Q: What are the two sequences?

A: The target is a YCII-related domain protein from Actinomycetes: MKYLLIMHMDPALWESLAAERQQEVFDGHDTFQEVIRESGEMVVTKALDFPVNTVTVKVRNGAVETAQGPYVPHESFLCGYYVVDVPSKERAVELAALIPDAKLTAVEVREVIHEAGAVV

The starting binder is a 90-residue minibinder: GSYSLTPEQKERLSEIAEERAKKNGKGGKALEKKDGNYTVRLMPMISKKGKLKFVVEIDDPDIPFSMKLVDAAKLEKLAEEDPLVRAVLQ

In silico complex, binder last:
């Protein structure tokens, strides 16, 4: 079964951390990737740009409309994710608990119910 | 002094790792010890090559936390150097 492990980060919280603490988060992600790569559970990971750099796009009456910033304003935002292939939801939750963001903000665990990729 | 995992400890740790890998496993009992604000957590796991490995997490609000993936030999070295790692293995 595949699960999306969704990291959320509060930009104000992130900016309040000393540089050493920020480095611990980066190092923790490196080790987490080593763990799931070694276990064979890793599918993919992505880190995203800051939410202020988001462009929200809508189409209304055939017109493309754009706005700066996230569609739903909030104190914390999706900053990255993992896709893991695991035997159970319980295993996905165990893995999520190892992600540094779970100790600062939160990690959401959501099952992937459909996937499609580029055909080459 | 030196520290070595006994065959009984290795078997128990292997069983925990295999249970955590099962589709319907209960989630392994947390192998955890605390000394004040200092916490050691140990998660045994089986690698995709079938080797026993360990995630060692050290957590303290007053110092940077760390997480490492180690084999049994490195775990033994950590247990030689850190009494709380040794205690988690007991």
């Amino acid at each position: 079964m595949k699960y999306l492990l969704i990291m959320h980060m509060d930009p104000a919280l992130w900016e309040s951390l000393a540089a050493e603490r920020q480095q611990e988060v980066f190092d923790g992600h490196d080790t987490f990737q080593e763990v799931i790569r070694e276990s064979g559970e890793m599918v993919v990971t992505k880190a995203l740009d800051f939410p202020v750099n988001t462009v929200t796009v809508k189409v209304r009456n055939g017109a493309v409309e754009t706005a700066q910033g996230p569609y739903v304003p909030h104190e914390s935002f999706l900053c990255g994710y993992y896709v893991v292939d695991v035997p159970s939801k319980e295993r996905a939750v165990e893995l999520a608990a190892l992600i540094p963001d779970a100790k600062l903000t939160a990690v959401e665990v959501r099952e992937v119910i459909h996937e499609a990729g580029a055909v080459v | 002094g030196s520290y070595s995992l006994t065959p009984e400890q290795k078997e128990r740790l292997s069983e925990i790792a295999e249970e955590r890998a099962k589709k319907n496993g209960k989630g392994g009992k947390a192998l955890e010890k605390k000394d004040g604000n200092y916490t050691v957590r140990l998660m045994p796991m089986i690698s995709k090559k079938g080797k026993l490995k360990f995630v060692v997490e050290i957590d303290d609000p007053d110092i940077p936390f760390s997480m490492k993936l180690v084999d049994a030999a490195k775990l033994e070295k950590l247990a030689e150097e850190d009494p709380l790692v040794r205690a988690v293995l007991q």

Q: Where do they meet?

A: The binder's strands lie across target helices, covering a largely nonpolar patch around F32, V35 and L98, bordered by charged E38, E94 and K103. All structures and binding effects here are computed, not measured. Each step edits the incumbent, the best design so far.

Q: The first step is N24→G, at a binder loop residue with no stable target contact. What happens?

A: The calculation favors it, and it becomes the incumbent. G24 only grazes target E90, R91 and E94, but binder R20, K22 and K26 gain contacts with target E94, S88 and E90, respectively. Glycine's flexibility may let the loop settle closer.

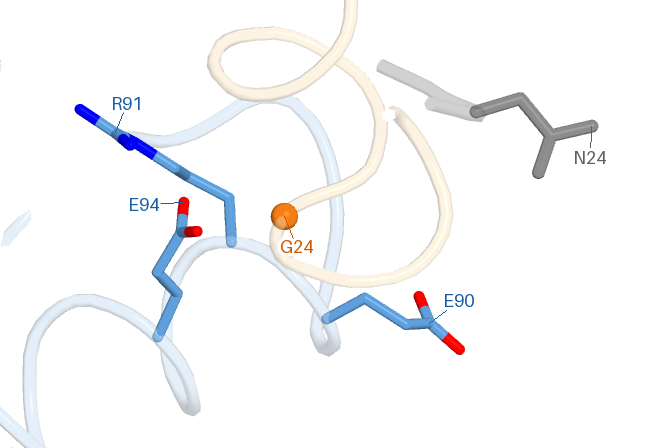
N24→G near target E90, R91 and E94, with the old binder overlaid on the new pose, the old side chain gray, the new residue orange and target residues blue. Each close-up shows one of several predicted models, with close polar atoms joined by dashes; the text follows the consensus of the predictions, so the two can differ.

Q: Binder E57, on strand 3, forms a salt bridge with target K103. What about E57→D?

A: It is disfavored. D57 keeps the bridge and touches target L98, but the contacts just gained by binder R20, K22 and K26 disappear. Reaching the lysine with a shorter acid may shift the binder.

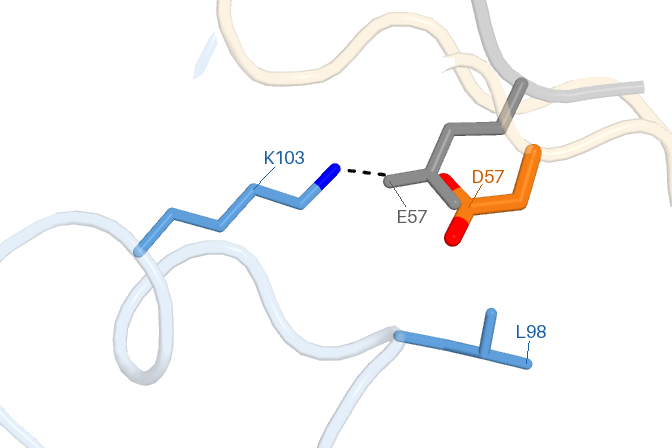
E57→D with target L98 and K103.

Q: And S66→N, where the binder's strand 4 serine makes no lasting target contact?

A: The calculation is essentially indifferent, so the incumbent stays. Asparagine finds no steady partner either.

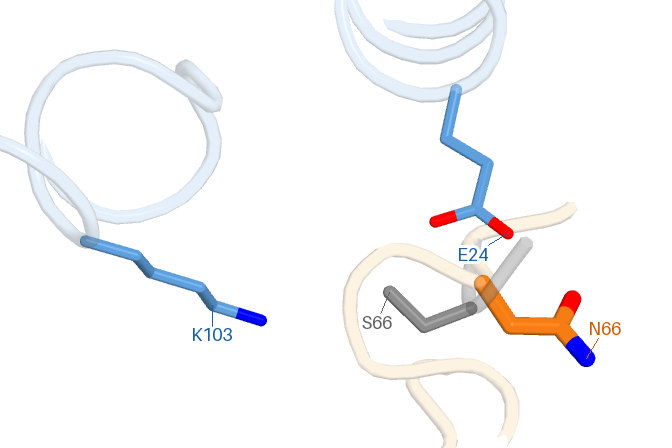
S66→N with target E24 and K103.

Q: R20, in binder helix 1, rests against target E94 and pairs with its charge. How does R20→Y fare?

A: It is strongly disfavored. Tyrosine merely brushes target R91 and E94, and binder M43 loses its hold on target E94 and L98. The salt bridge probably helps position this side of the binder.

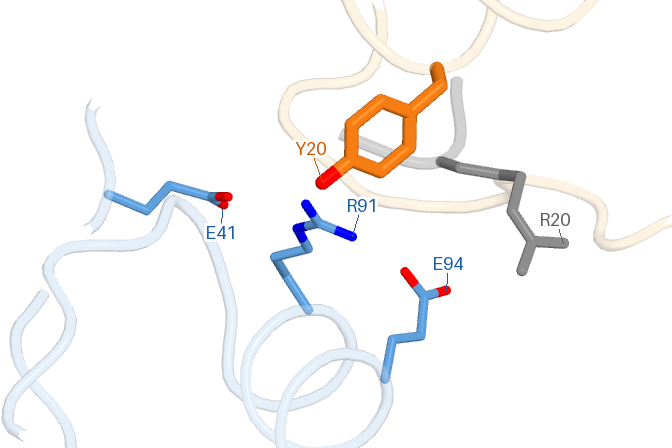
R20→Y with target E41, R91 and E94.

Q: Binder L69, on strand 4, sits against target E34, V35 and E38. What does L69→A do?

A: The calculation disfavors it heavily and cannot place the binder reliably. Alanine is presumably too small to cover the valine and the glutamates' nonpolar stems.

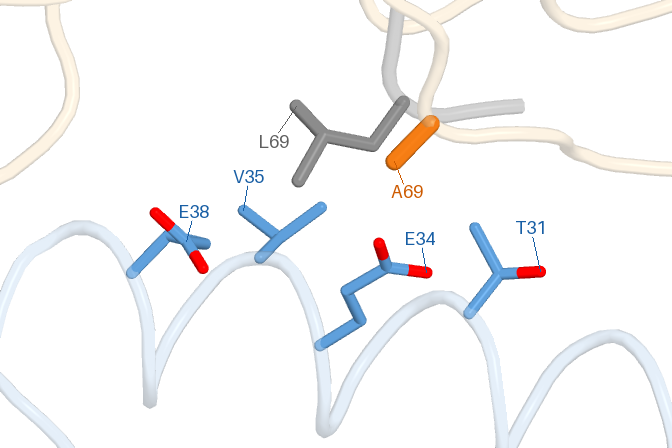
L69→A with target T31, E34, V35 and E38.

Q: Next is M43→Y, on binder strand 2, where methionine contacts target E94 and L98.

A: It comes out about level and is not kept. Tyrosine touches the same pair, so a ring seems to fit, although some contacts lapse elsewhere, including binder M67's hydrogen bond to target T31.

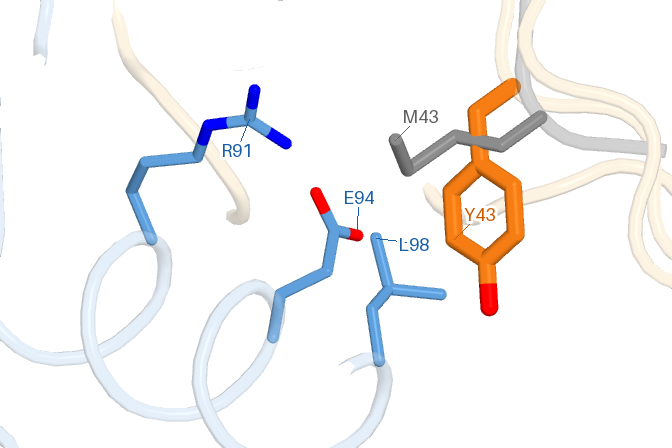
M43→Y with target R91, E94 and L98.

Q: K22, in binder helix 1, has a backbone hydrogen bond with target S88. What about K22→F?

A: This edit is disfavored. Phenylalanine scarcely reaches target S88, and binder R20 no longer lies against target E94. The ring may disturb how the helix end approaches the target.

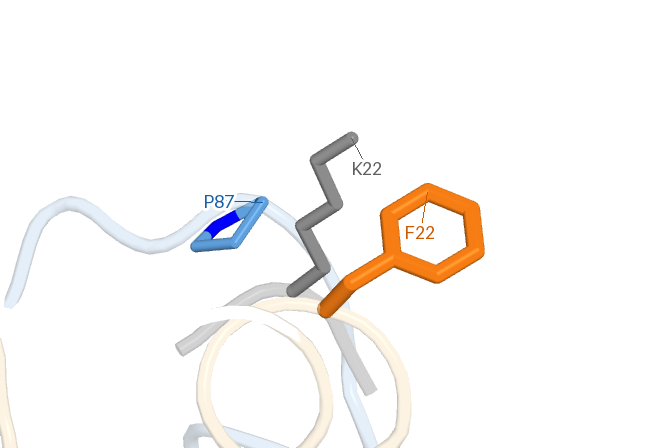
K22→F near target P87.

Q: And K26→N, at a binder loop lysine that leans on target E90 and forms a salt bridge with it?

A: The calculation disfavors it. Asparagine holds no steady contact, and binder R20 and K22 each lose one. Lysine's reach and charge likely tether the loop.

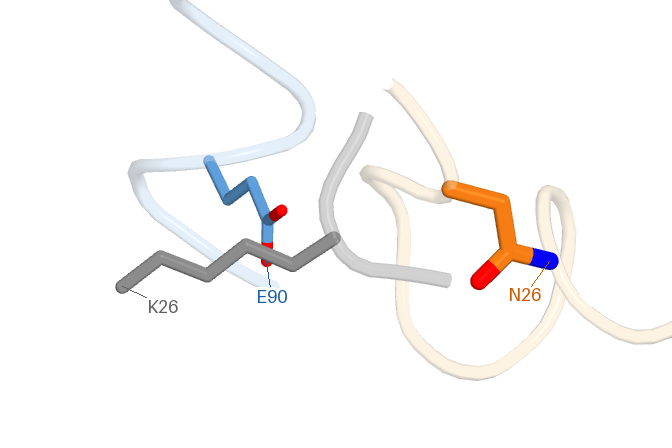
K26→N with target E90.

Q: Binder S47, on strand 2, touches target E38. How does S47→T compare?

A: It is favored, and the incumbent now carries N24→G/S47→T. Threonine touches the same glutamate, so the contacts do not explain the gain. Its branched side chain may steady the strand.

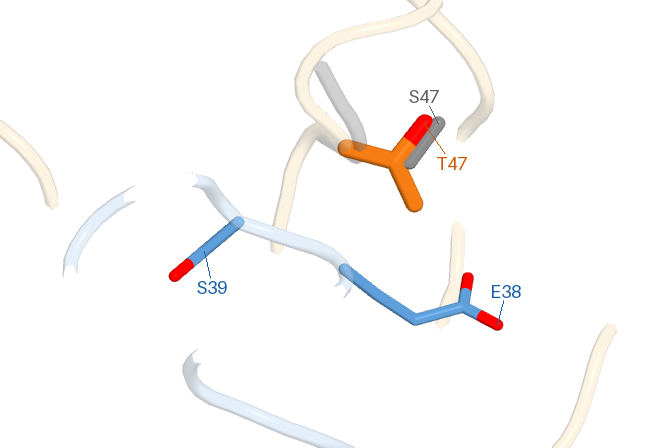
S47→T with target E38 and S39.

Q: What about L69→K, replacing the binder leucine against target E34, V35 and E38?

A: It is strongly disfavored, with no dependable binding arrangement predicted. Two nearby acids might seem to invite lysine, but together with the alanine result, this suggests a need for leucine's nonpolar bulk.

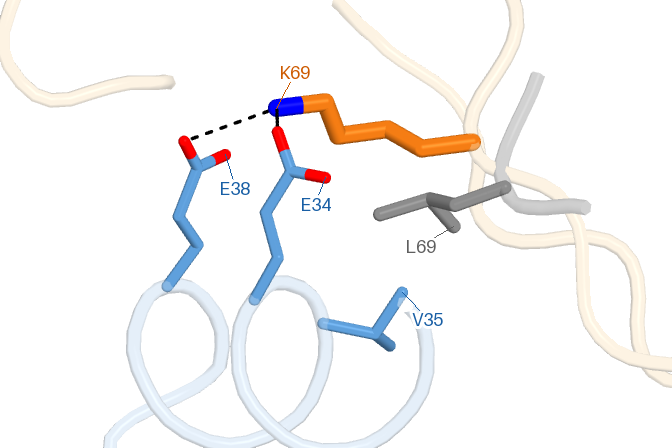
L69→K with target E34, V35 and E38.

Q: Binder loop residue K48 touches target G40 and hydrogen-bonds to target E38, backbone to backbone. What follows from K48→H?

A: The calculation disfavors the change. Histidine keeps both contacts and adds packing against target E38, but binder R20, G25 and M67 lose contacts with target E94 or G28. A snugger local fit may tilt the rest of the interface.

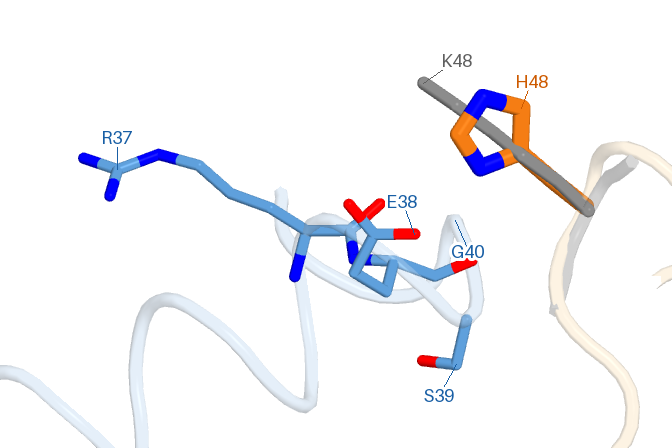
K48→H with target R37, E38, S39 and G40.

Q: K23, in binder helix 1, only skims target S88, E90 and R91. And K23→W?

A: There is little difference, and lysine stays. Tryptophan settles against target S88 while binder M67 leaves target G28, possibly an even trade.

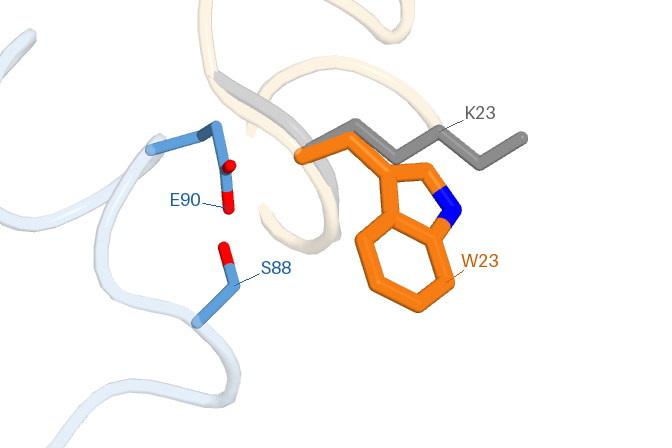
K23→W with target S88 and E90.

Q: Binder K53, on strand 3, lies along target E38 in a salt bridge. How does K53→F do?

A: It is disfavored by a wide margin, and the binder's placement becomes uncertain. Phenylalanine cannot pair with the acid, which may be left partly buried without a countercharge.

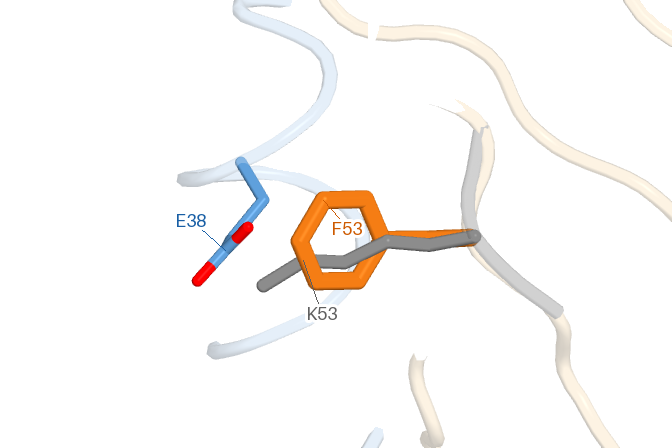
K53→F with target E38, the variant overlaid on the earlier design's pose.

Q: Now F65→D, where the binder's loop phenylalanine contacts target P100 and K103?

A: The calculation has no real preference, and the incumbent stands. Aspartate makes only glancing contact with target E24 and K103, so the ring's packing appears dispensable.

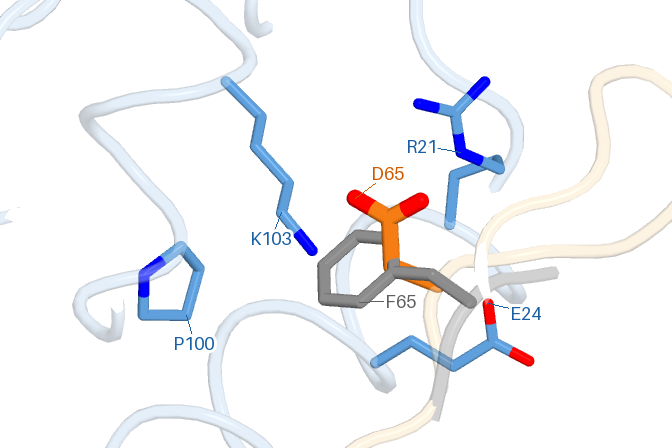
F65→D with target R21, E24, P100 and K103.

Q: A21, in binder helix 1, lightly touches target P87 and R91. What about A21→S?

A: That is disfavored. Serine has no stable contact, and binder R20, G25 and K26 lose contacts with target E94 or E90. Serine supports helices less well than alanine, which may unsettle the adjoining loop.

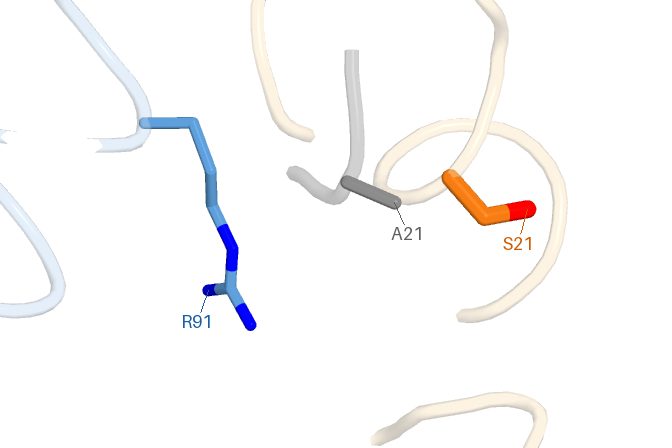
A21→S near target R91.

Q: Binder loop residue G25 makes a backbone hydrogen bond with target E94. What happens with G25→F?

A: The calculation favors it, making it the incumbent. The ring lies across target V93, E94 and A97, and binder E57 gains contact with target L98. Covering this largely nonpolar helix surface probably outweighs glycine's hydrogen bond.

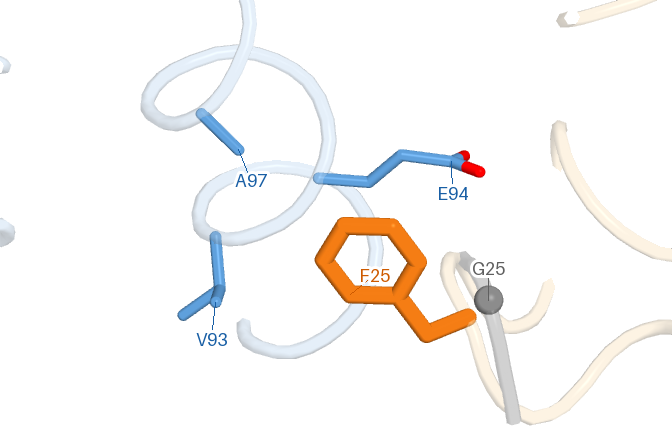
G25→F with target V93, E94 and A97.

Q: Which design is best overall?

A: N24→G/G25→F/S47→T, which is strongly favored over the start and has a confidently predicted interface: GSYSLTPEQKERLSEIAEERAKKGFKGGKALEKKDGNYTVRLMPMITKKGKLKFVVEIDDPDIPFSMKLVDAAKLEKLAEEDPLVRAVLQ

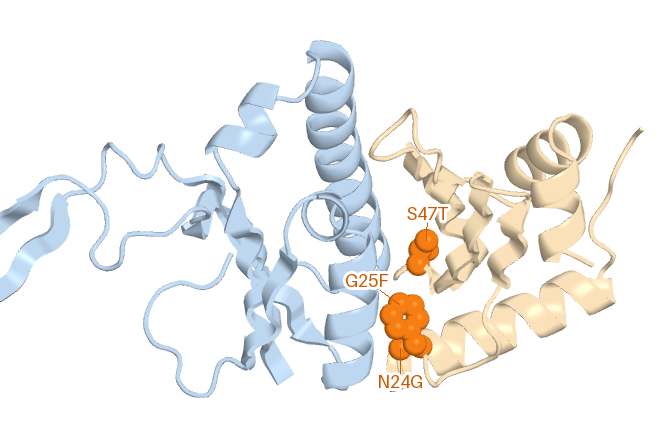
The whole final complex, with the target pale blue, the binder pale orange and the side chains that differ from the start as orange spheres.

Q: What does this target want from a binder?

A: The predictions favor a nonpolar center edged with long, charge-matched side chains. Binder L69 covers target V35, F25 covers target V93 and A97, and methionine or tyrosine at binder position 43 meets target L98. Binder M45, V55 and M67 also line the center, though they are untested.

Around it, the calculation prefers binder K53 against target E38, R20 against E94, K26 against E90, and glutamate over aspartate at binder position 57 against target K103. Binder G24, A21 and T47 likely help through backbone shape, while positions 23, 65 and 66 tolerate the edits tried.

The predictions argue most against shrinking or charging binder L69 and replacing R20 or K53 with aromatic rings. They also disfavor phenylalanine at binder position 22 and histidine at 48, where the swaps cost contacts elsewhere.